Client: The target is the predicted redox protein from Prochlorococcus.
Target sequence: MIKSIDLRGTPCPINFVRCRLELEKLNDEQILQIDLDRGEPEEMVLSGLKDEGHNIQIILEEKDWIRLRIISNARD
Starting binder, a nanobody numbered sequentially along its chain: QVQLQESGGGTVQPGGSLKLSCSAAPEILEIANLMGWFRQAPGQEREFVAGIFSSKGSTYYADSVKGRFTISRDNAMNAVYLQMNSVKAEDTAVYYCAALQIILDDDEDSDHFYWGQGTQVTVSS

The predicted pose of the binder on its target:
């Protein structure tokens, strides 16, 4: 049901592309959970996924990293 | 054989416009998850500027260029373009066309960048 990937230490745009590829592999009802460094990775991935119409939940906020869950609804 | 080749660089005044082109080999277009542009100013690391995904054609921009630059793709011409508008002195850099292939493996994923030779853009009064 939930697939987790750790993208901490992964630079932009690689982190975003990998996130997108993992989402494309999932069924519509599956949830992707990702861990990201704060700052530019967080901003680019959040912005990019929201622009594509994905629903994003912030699960954990730490000093140096953040955990997100993405519920795919990428029909647009 | 050349896999990615940029053109269109040059000198432009602040507030002006310039259009960069990237010609991509067909085999690069087949494997790339993202086509895009990076830039590198003297003394700085290469930074992402704009990208366009192969699957849906979605576009993404660095915050520093949003609203001013537009990436586009012409599949018939095997080309990717960067329209640069309202340019600033800070946009002075070598601009590189890039293709990013990410291979998802059960054990370990890998990423492969393909780079052009770069084209100089200089914004000067």
């Amino acid at each position: 049901m939930i697939k987790s990937i750790d993208l901490r230490g992964t630079p932009c745009p690689i982190n975003f592309v990998r996130c997108r590829l993992e989402l494309e592999k999932l069924n519509d009802e599956q949830i992707l959970q990702i861990d990201l460094d704060r700052g530019e990775p967080e901003e680019m991935v959040l912005s990019g996924l929201k622009d594509e119409g994905h629903n994003i939940q912030i699960i954990l906020e730490e000093k140096d990293w953040i955990r997100l869950r993405i519920i795919s609804n990428a029909r647009d | 054989q050349v896999q990615l080749q940029e053109s269109g660089g040059g000198t432009v005044q602040p507030g002006g416009s310039l259009k960069l082109s990237c010609s991509a080999a067909p085999e690069i277009l087949e494997i790339a998850n993202l086509m895009g542009w990076f830039r590198q100013a003297p003394g700085q690391e290469r930074e992402f500027v704009a990208g366009i995904f192969s699957s849906k054609g979605s576009t993404y921009y660095a915050d520093s260029v949003k609203g001013r630059f537009t990436i586009s793709r012409d599949n018939a011409m095997n080309a990717v373009y960067l329209q640069m508008n309202s340019v600033k002195a800070e946009d002075t850099a070598v601009y590189y066309c890039a293709a990013l292939q990410i291979i998802l493996d059960d054990d370990e994923d890998s990423d492969h960048f393909y780079w052009g030779q770069g084209t100089q853009v200089t914004v000067s009064s």
Every structure and outcome discussed here comes from computer prediction; no assay has measured any of it.

Client: The starting nanobody is the first parent. What happens with K56R + S58L + L100R, two mutations in CDR2 and one in CDR3?

Consultant: In the parent, Lys56 only grazes the target's Arg20, Ser58 hydrogen-bonds to its Glu52, and Leu100 rests against its Ile14 and Val17. The mutant shows a predicted loss, so the parent stays. The model no longer settles on a reliable placement, which leaves no new contacts to read. A likely contributor is Arg100, which puts a positive charge where a greasy side chain met greasy residues, but three mutations arrive together and the loss can't be pinned on one.

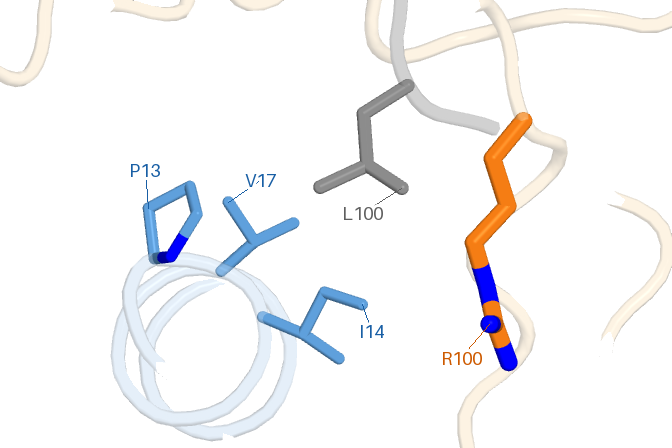
Close-up of L100R near the target's Pro13, Ile14 and Val17, with the old side chain in gray, the new one in orange and the target's residues in blue. Throughout, dashed lines are the polar contacts of just the one model drawn; the text follows the consensus of the predictions, so the two can differ.

Client: Next is a single CDR3 mutation, H112T. What does His112 do in the parent?

Consultant: It has no steady contact with the target. The modelled interface holds level, and the parent is kept. Thr112 has no steady contact either, so the swap probably changes little that the target can feel.

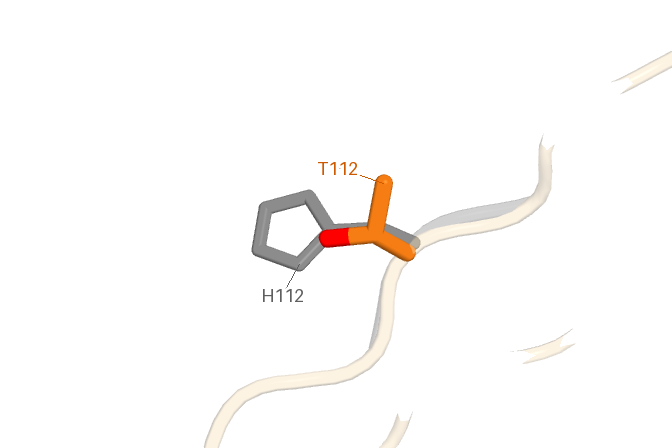
Close-up of H112T, where no target residue is close enough to be drawn.

Client: Now I102W + D111F, both in CDR3. These put large aromatic rings in place of an isoleucine and an aspartate.

Consultant: Ile102 sits in the middle of things, touching the target's Ile14, Val17, Arg18 and Leu21. Asp111 lies against Ile14. With both replaced, the modelled interface deteriorates and the parent remains. Again the placement becomes unreliable. Two bulky rings may be too much for a closely packed area, though the pair doesn't show which of them matters more.

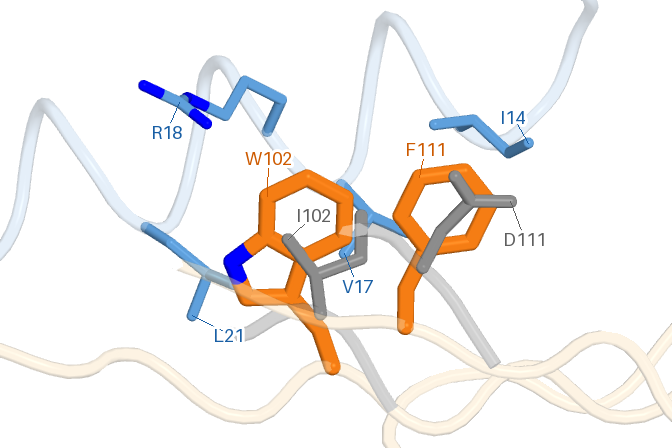
Close-up of I102W and D111F near the target's Ile14, Val17, Arg18 and Leu21.

Client: S58G + I102V trims two side chains. Ser58 has its hydrogen bond to the target's Glu52, and Ile102 has the four neighbours you just listed. How does the mutant fare?

Consultant: It brings a predicted gain, and both mutations carry forward into a new parent. Yet the contacts shrink: Gly58 only skims Glu52, and Val102 keeps Val17 and Leu21 but drops Ile14 and Arg18. The contact list therefore doesn't explain the gain, and the two mutations aren't separated. What it does show is that the Ser58 hydrogen bond is dispensable in this combination.

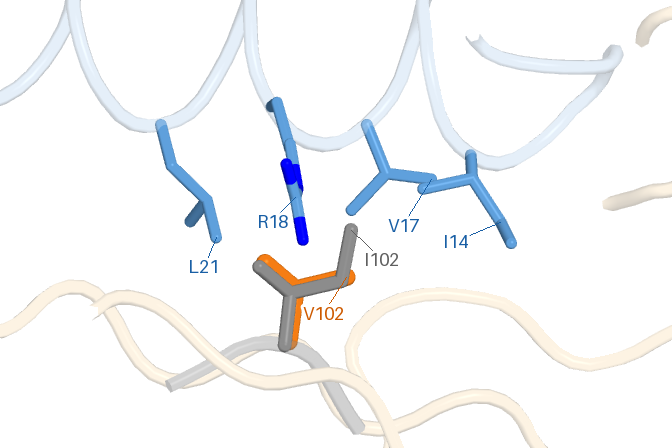
Close-up of I102V near the target's Ile14, Val17, Arg18 and Leu21.

Client: On that parent, consider S55R + K56G + D109L. Two are in CDR2, one in CDR3.

Consultant: All three old residues have slight contacts: Ser55 and Lys56 with the target's Arg20, Asp109 with its Arg18. The modelled interface improves, and the three mutations join the parent. Arg55 now forms a salt bridge with the target's Glu24, and its backbone hydrogen-bonds to Arg20. Gly56 still just grazes Arg20, while Leu109 lies against Ile14 and Arg18. Elsewhere, the binder's Lys66 gains a salt bridge with Asp51. Opposite charges meeting at Glu24 plausibly help, but the gain belongs to the trio.

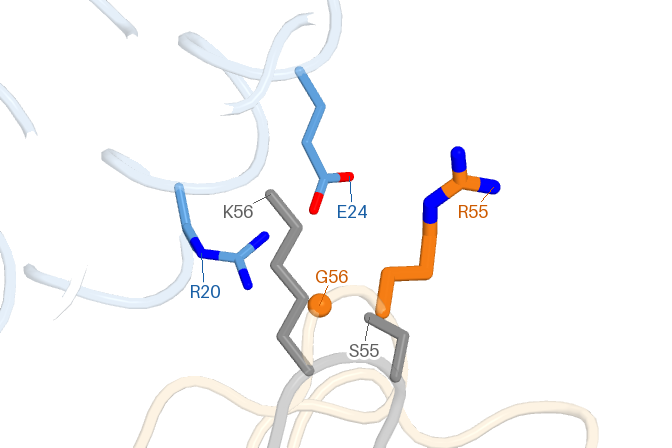
Close-up of S55R and K56G near the target's Arg20 and Glu24.

Client: G58S + I103T + S110G puts the serine back at 58 and changes two CDR3 residues. What do the old ones touch?

Consultant: Gly58 lightly meets the target's Arg20 and Glu52; Ile103 and Ser110 have no steady contact. The result is a predicted loss, and the parent stands. Ser58 does recover its hydrogen bond to Glu52, and Thr103 and Gly110 remain out of contact. Meanwhile the binder's Leu34 and Phe48 both lose their hold on the target's Phe16, and Lys66 loses a hydrogen bond to Ser47. A restored polar contact apparently doesn't make up for the rest, though no single mutation can be blamed.

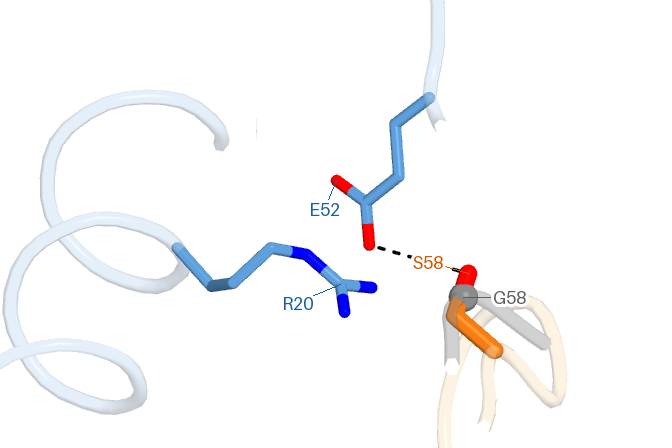
Close-up of G58S near the target's Arg20 and Glu52.

Client: F113P is a single mutation near the end of CDR3. Phe113 lies on the target's Pro13 and Ile14. Does proline serve there?

Consultant: The predicted loss is large, and the parent is unchanged. The model can't place this mutant with confidence. Because the mutation is alone, the effect is its own: proline removes the aromatic ring and stiffens the backbone, and either could be responsible.

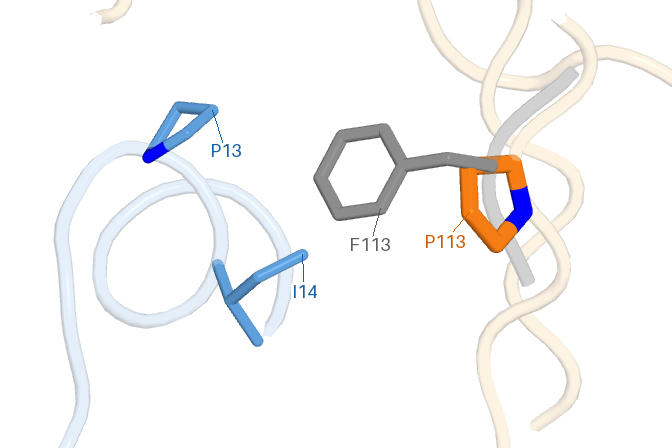
Close-up of F113P near the target's Pro13 and Ile14.

Client: Proline again, at another CDR3 position: L109P. Leu109 contacts the target's Ile14 and Arg18.

Consultant: Here there is no predicted change to speak of, and Leu109 is retained. Pro109 keeps Arg18 but gives up Ile14. Around it, Asn33 picks up contact with Leu21, while Lys66 loses its salt bridge with Asp51 and Leu104 its contact with Arg18. Both leucine and proline are nonpolar, which may be why position 109 accepts either.

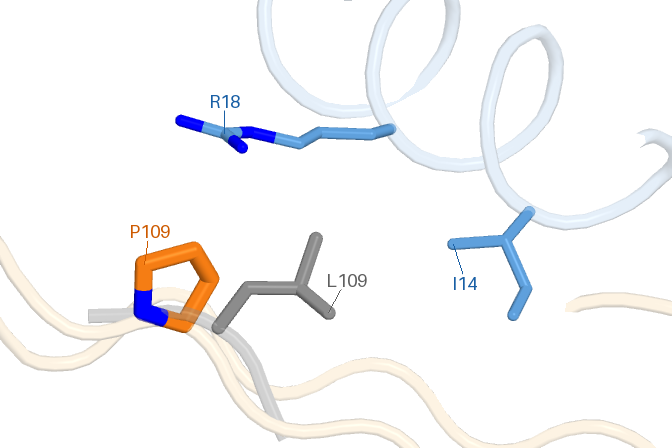
Close-up of L109P near the target's Ile14 and Arg18.

Client: L34G + T59R + L109V spans all three CDRs. What is at stake?

Consultant: Mostly Leu34 in CDR1, which lies across the target's Pro13, Phe16 and Val17. Thr59 merely grazes Gly48, and Leu109 holds Ile14 and Arg18. The mutant suffers a predicted loss and isn't adopted. Gly34 and Arg59 have no steady contact, Val109 retains only Arg18, and the whole binder shifts, costing Tyr60 its hydrogen bond to Glu52. Losing the leucine side chain from a greasy patch is a reasonable suspect, but not a proven one in a triple mutant.

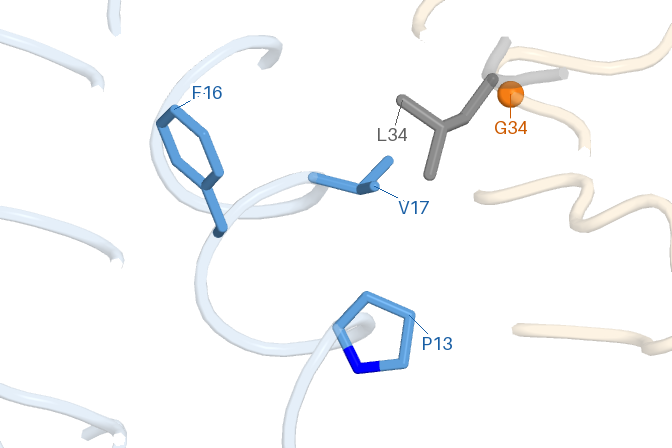
Close-up of L34G near the target's Pro13, Phe16 and Val17.

Client: N33S is a lone CDR1 mutation. Asn33 rests on the target's Val17, and serine is smaller but still polar.

Consultant: The modelled interface deteriorates, so Asn33 stays. Ser33 scarcely reaches Val17. Leu34 and Phe48 also come away from Phe16, as they do in the G58S mutant, and Lys66 loses its hydrogen bond to Ser47. The shorter side chain probably leaves this spot underfilled.

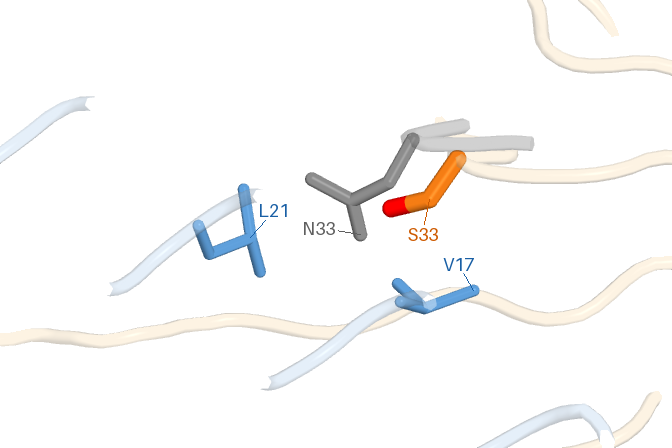
Close-up of N33S near the target's Val17 and Leu21.

Client: Y60H + L104N + D107E comes next. Tyr60 is in CDR2, the others in CDR3.

Consultant: Tyr60 touches the target's Phe16 and Gly48 and hydrogen-bonds to Glu52. Leu104 covers Arg18, Leu21 and Glu22, and Asp107 sits uncomfortably near Glu22, like charge to like. Together the three produce a predicted loss, and none is kept. His60 keeps Phe16 and Gly48 but not the bond to Glu52. Asn104 gains hydrogen bonds to Arg18 and Glu22, and Glu107 has no steady contact. Once more Leu34 and Phe48 lose Phe16. Extra polar contacts evidently don't guarantee a better prediction; which mutation does the harm is unresolved.

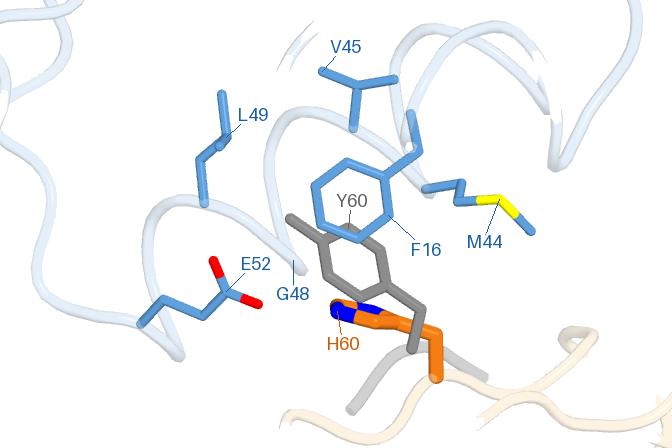
Close-up of Y60H near the target's Phe16, Met44, Val45, Gly48, Leu49 and Glu52.

Client: Back to position 113 with F113Y. The parent's Phe113 still lies on Pro13 and Ile14.

Consultant: This single mutation gives a predicted gain, and Tyr113 enters the parent. Oddly, Tyr113 touches Pro13 and Ile14 more lightly than Phe113 did, Leu100 loses Val17, and Asp63 ends up near Glu40, another like charge. The contacts don't account for the gain. Tyrosine does keep the aromatic ring that proline lacks, which may be part of why the two fare so differently.

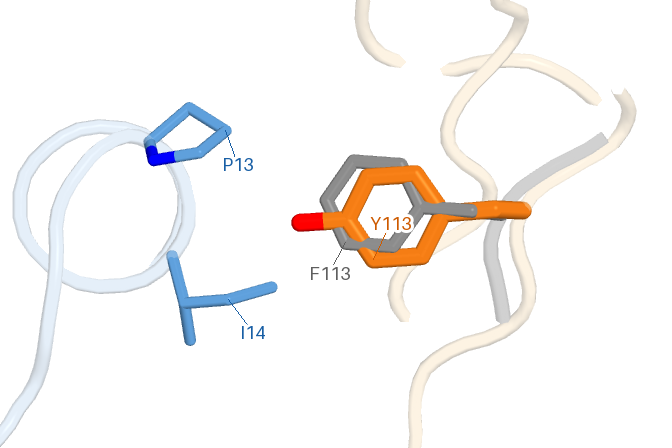
Close-up of F113Y near the target's Pro13 and Ile14.

Client: With tyrosine in place, what about F53Y + D107S + Y113W?

Consultant: Phe53 in CDR2 covers the target's Phe16, Val17 and Arg20. Asp107 now has salt bridges with Lys3 and Arg18, despite Glu22 nearby, and Tyr113 lightly meets Pro13 and Ile14. The mutant takes a large predicted loss; the parent holds. Tyr53 gains a hydrogen bond to Glu24 but leaves Phe16, Ser107 only skims Arg18, and Trp113 sits more fully on Pro13 and Ile14. Removing the charge at 107 gives up two salt bridges, a plausible cost, but the three effects can't be divided.

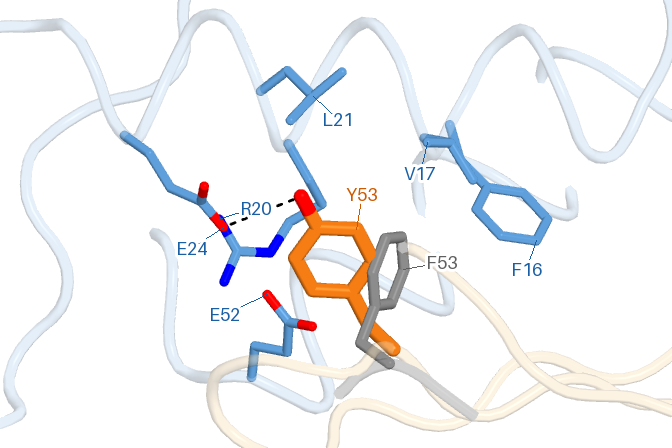
Close-up of F53Y near the target's Phe16, Val17, Arg20, Leu21, Glu24 and Glu52.

Client: L100D tests position 100 by itself. Leu100 currently lies against Pro13 and Ile14.

Consultant: The modelled interface deteriorates greatly, and Leu100 stays. No dependable placement survives. A negative charge facing nonpolar residues is the likely problem, and this time no other mutation clouds the picture.

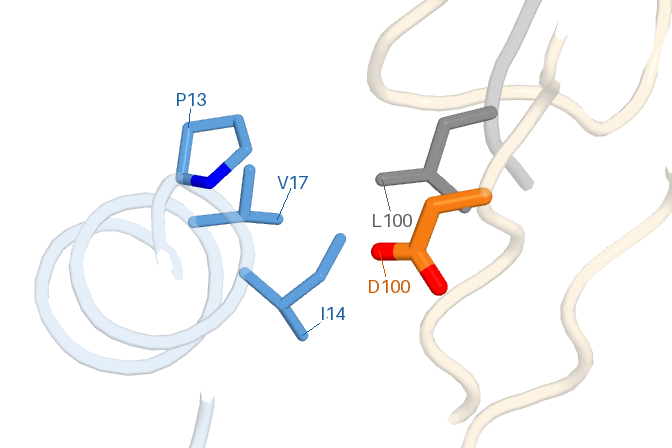
Close-up of L100D near the target's Pro13, Ile14 and Val17.

Client: N33T returns to CDR1. In the current parent, Asn33 makes only light contact with Val17 and Leu21.

Consultant: A predicted gain follows, and Thr33 is carried forward. It rests firmly on Leu21. Threonine has a methyl group that serine lacks, so it can offer a nonpolar surface here, which would fit both results at this position.

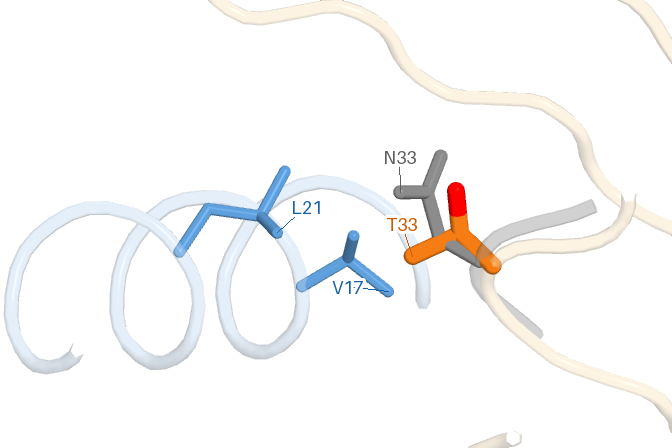
Close-up of N33T near the target's Val17 and Leu21.

Client: E30R reverses a charge in CDR1. Does Glu30 meet the target?

Consultant: Not steadily. The prediction is essentially unchanged, and Glu30 remains. Arg30 finds no steady partner either, so the reversed charge probably sits too far out to matter.

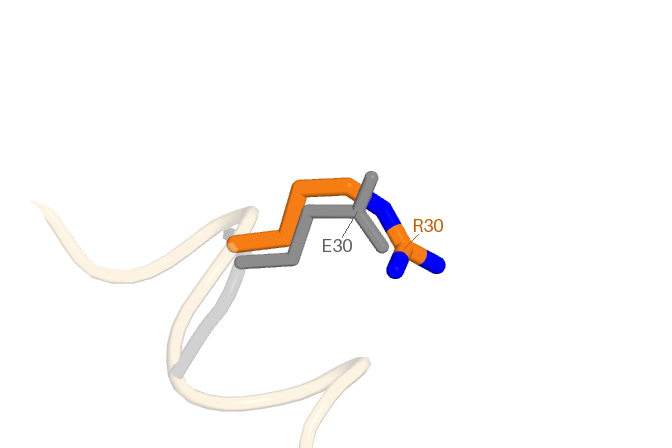
Close-up of E30R, where no target residue is close enough to be drawn.

Client: And I103V, in CDR3, where Ile103 has no steady target contact?

Consultant: The modelled interface neither improves nor deteriorates, and Ile103 is kept. Val103 is also out of contact, and it is a similar nonpolar side chain, so little change is unsurprising.

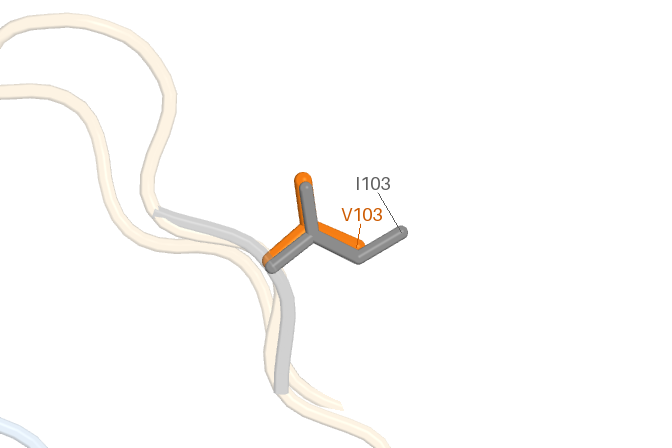
Close-up of I103V, where no target residue is close enough to be drawn.

Client: Which design is the overall best, then?

Consultant: The parent that took in N33T. It also carries S55R, K56G, S58G, I102V, D109L and F113Y, and its predicted gain over the start is large, with moderate confidence in the modelled interface.
Final binder sequence: QVQLQESGGGTVQPGGSLKLSCSAAPEILEIATLMGWFRQAPGQEREFVAGIFSRGGGTYYADSVKGRFTISRDNAMNAVYLQMNSVKAEDTAVYYCAALQVILDDDELSDHYYWGQGTQVTVSS

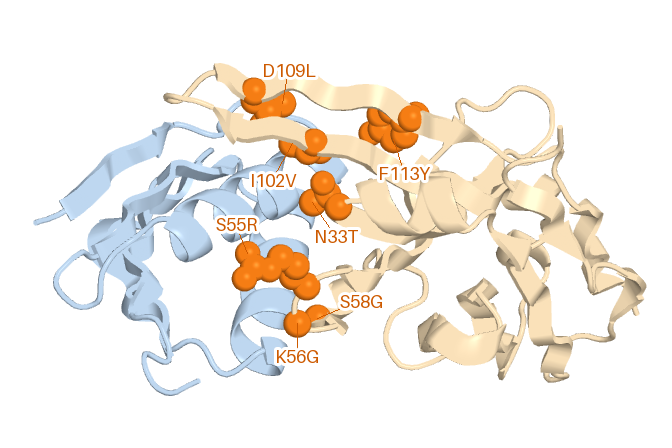
The whole final complex, with the target in pale blue, the binder in pale orange and the side chains that differ from the start as orange spheres.

Client: What does this target want from a binder?

Consultant: The predictions favor a greasy core with charged contacts around it. The target's Pro13, Ile14, Phe16, Val17 and Leu21 form the nonpolar surface. Against it, position 100 needs a nonpolar side chain such as leucine: aspartate alone brings a large loss, and arginine appears in a losing trio. Position 113 favors an aromatic, tyrosine over phenylalanine, and proline should be avoided; tryptophan is unresolved. Position 33 favors threonine over asparagine, and serine does worse than asparagine. Valine at 102 belongs to a winning pair, tryptophan to a losing one. Leu34, Phe48 and Phe53 cover Phe16 in the final model and look worth keeping, though no mutation tests them alone.

Around that core, charges should be matched. Arg55 pairs with Glu24, Lys66 with Asp51 and Asp107 with Lys3, while Tyr60 hydrogen-bonds to Glu52. These are sensible contacts to preserve, but their separate worth is unproven. Asp63, close to Glu40 and Glu43, is a possible weak point that no mutation examines.

Position 109 tolerates leucine or proline, and the single mutations tried at 30, 103 and 112 change little. Finally, counting hydrogen bonds is a poor guide: Ser58 and Asn104 both make them in mutants that lose.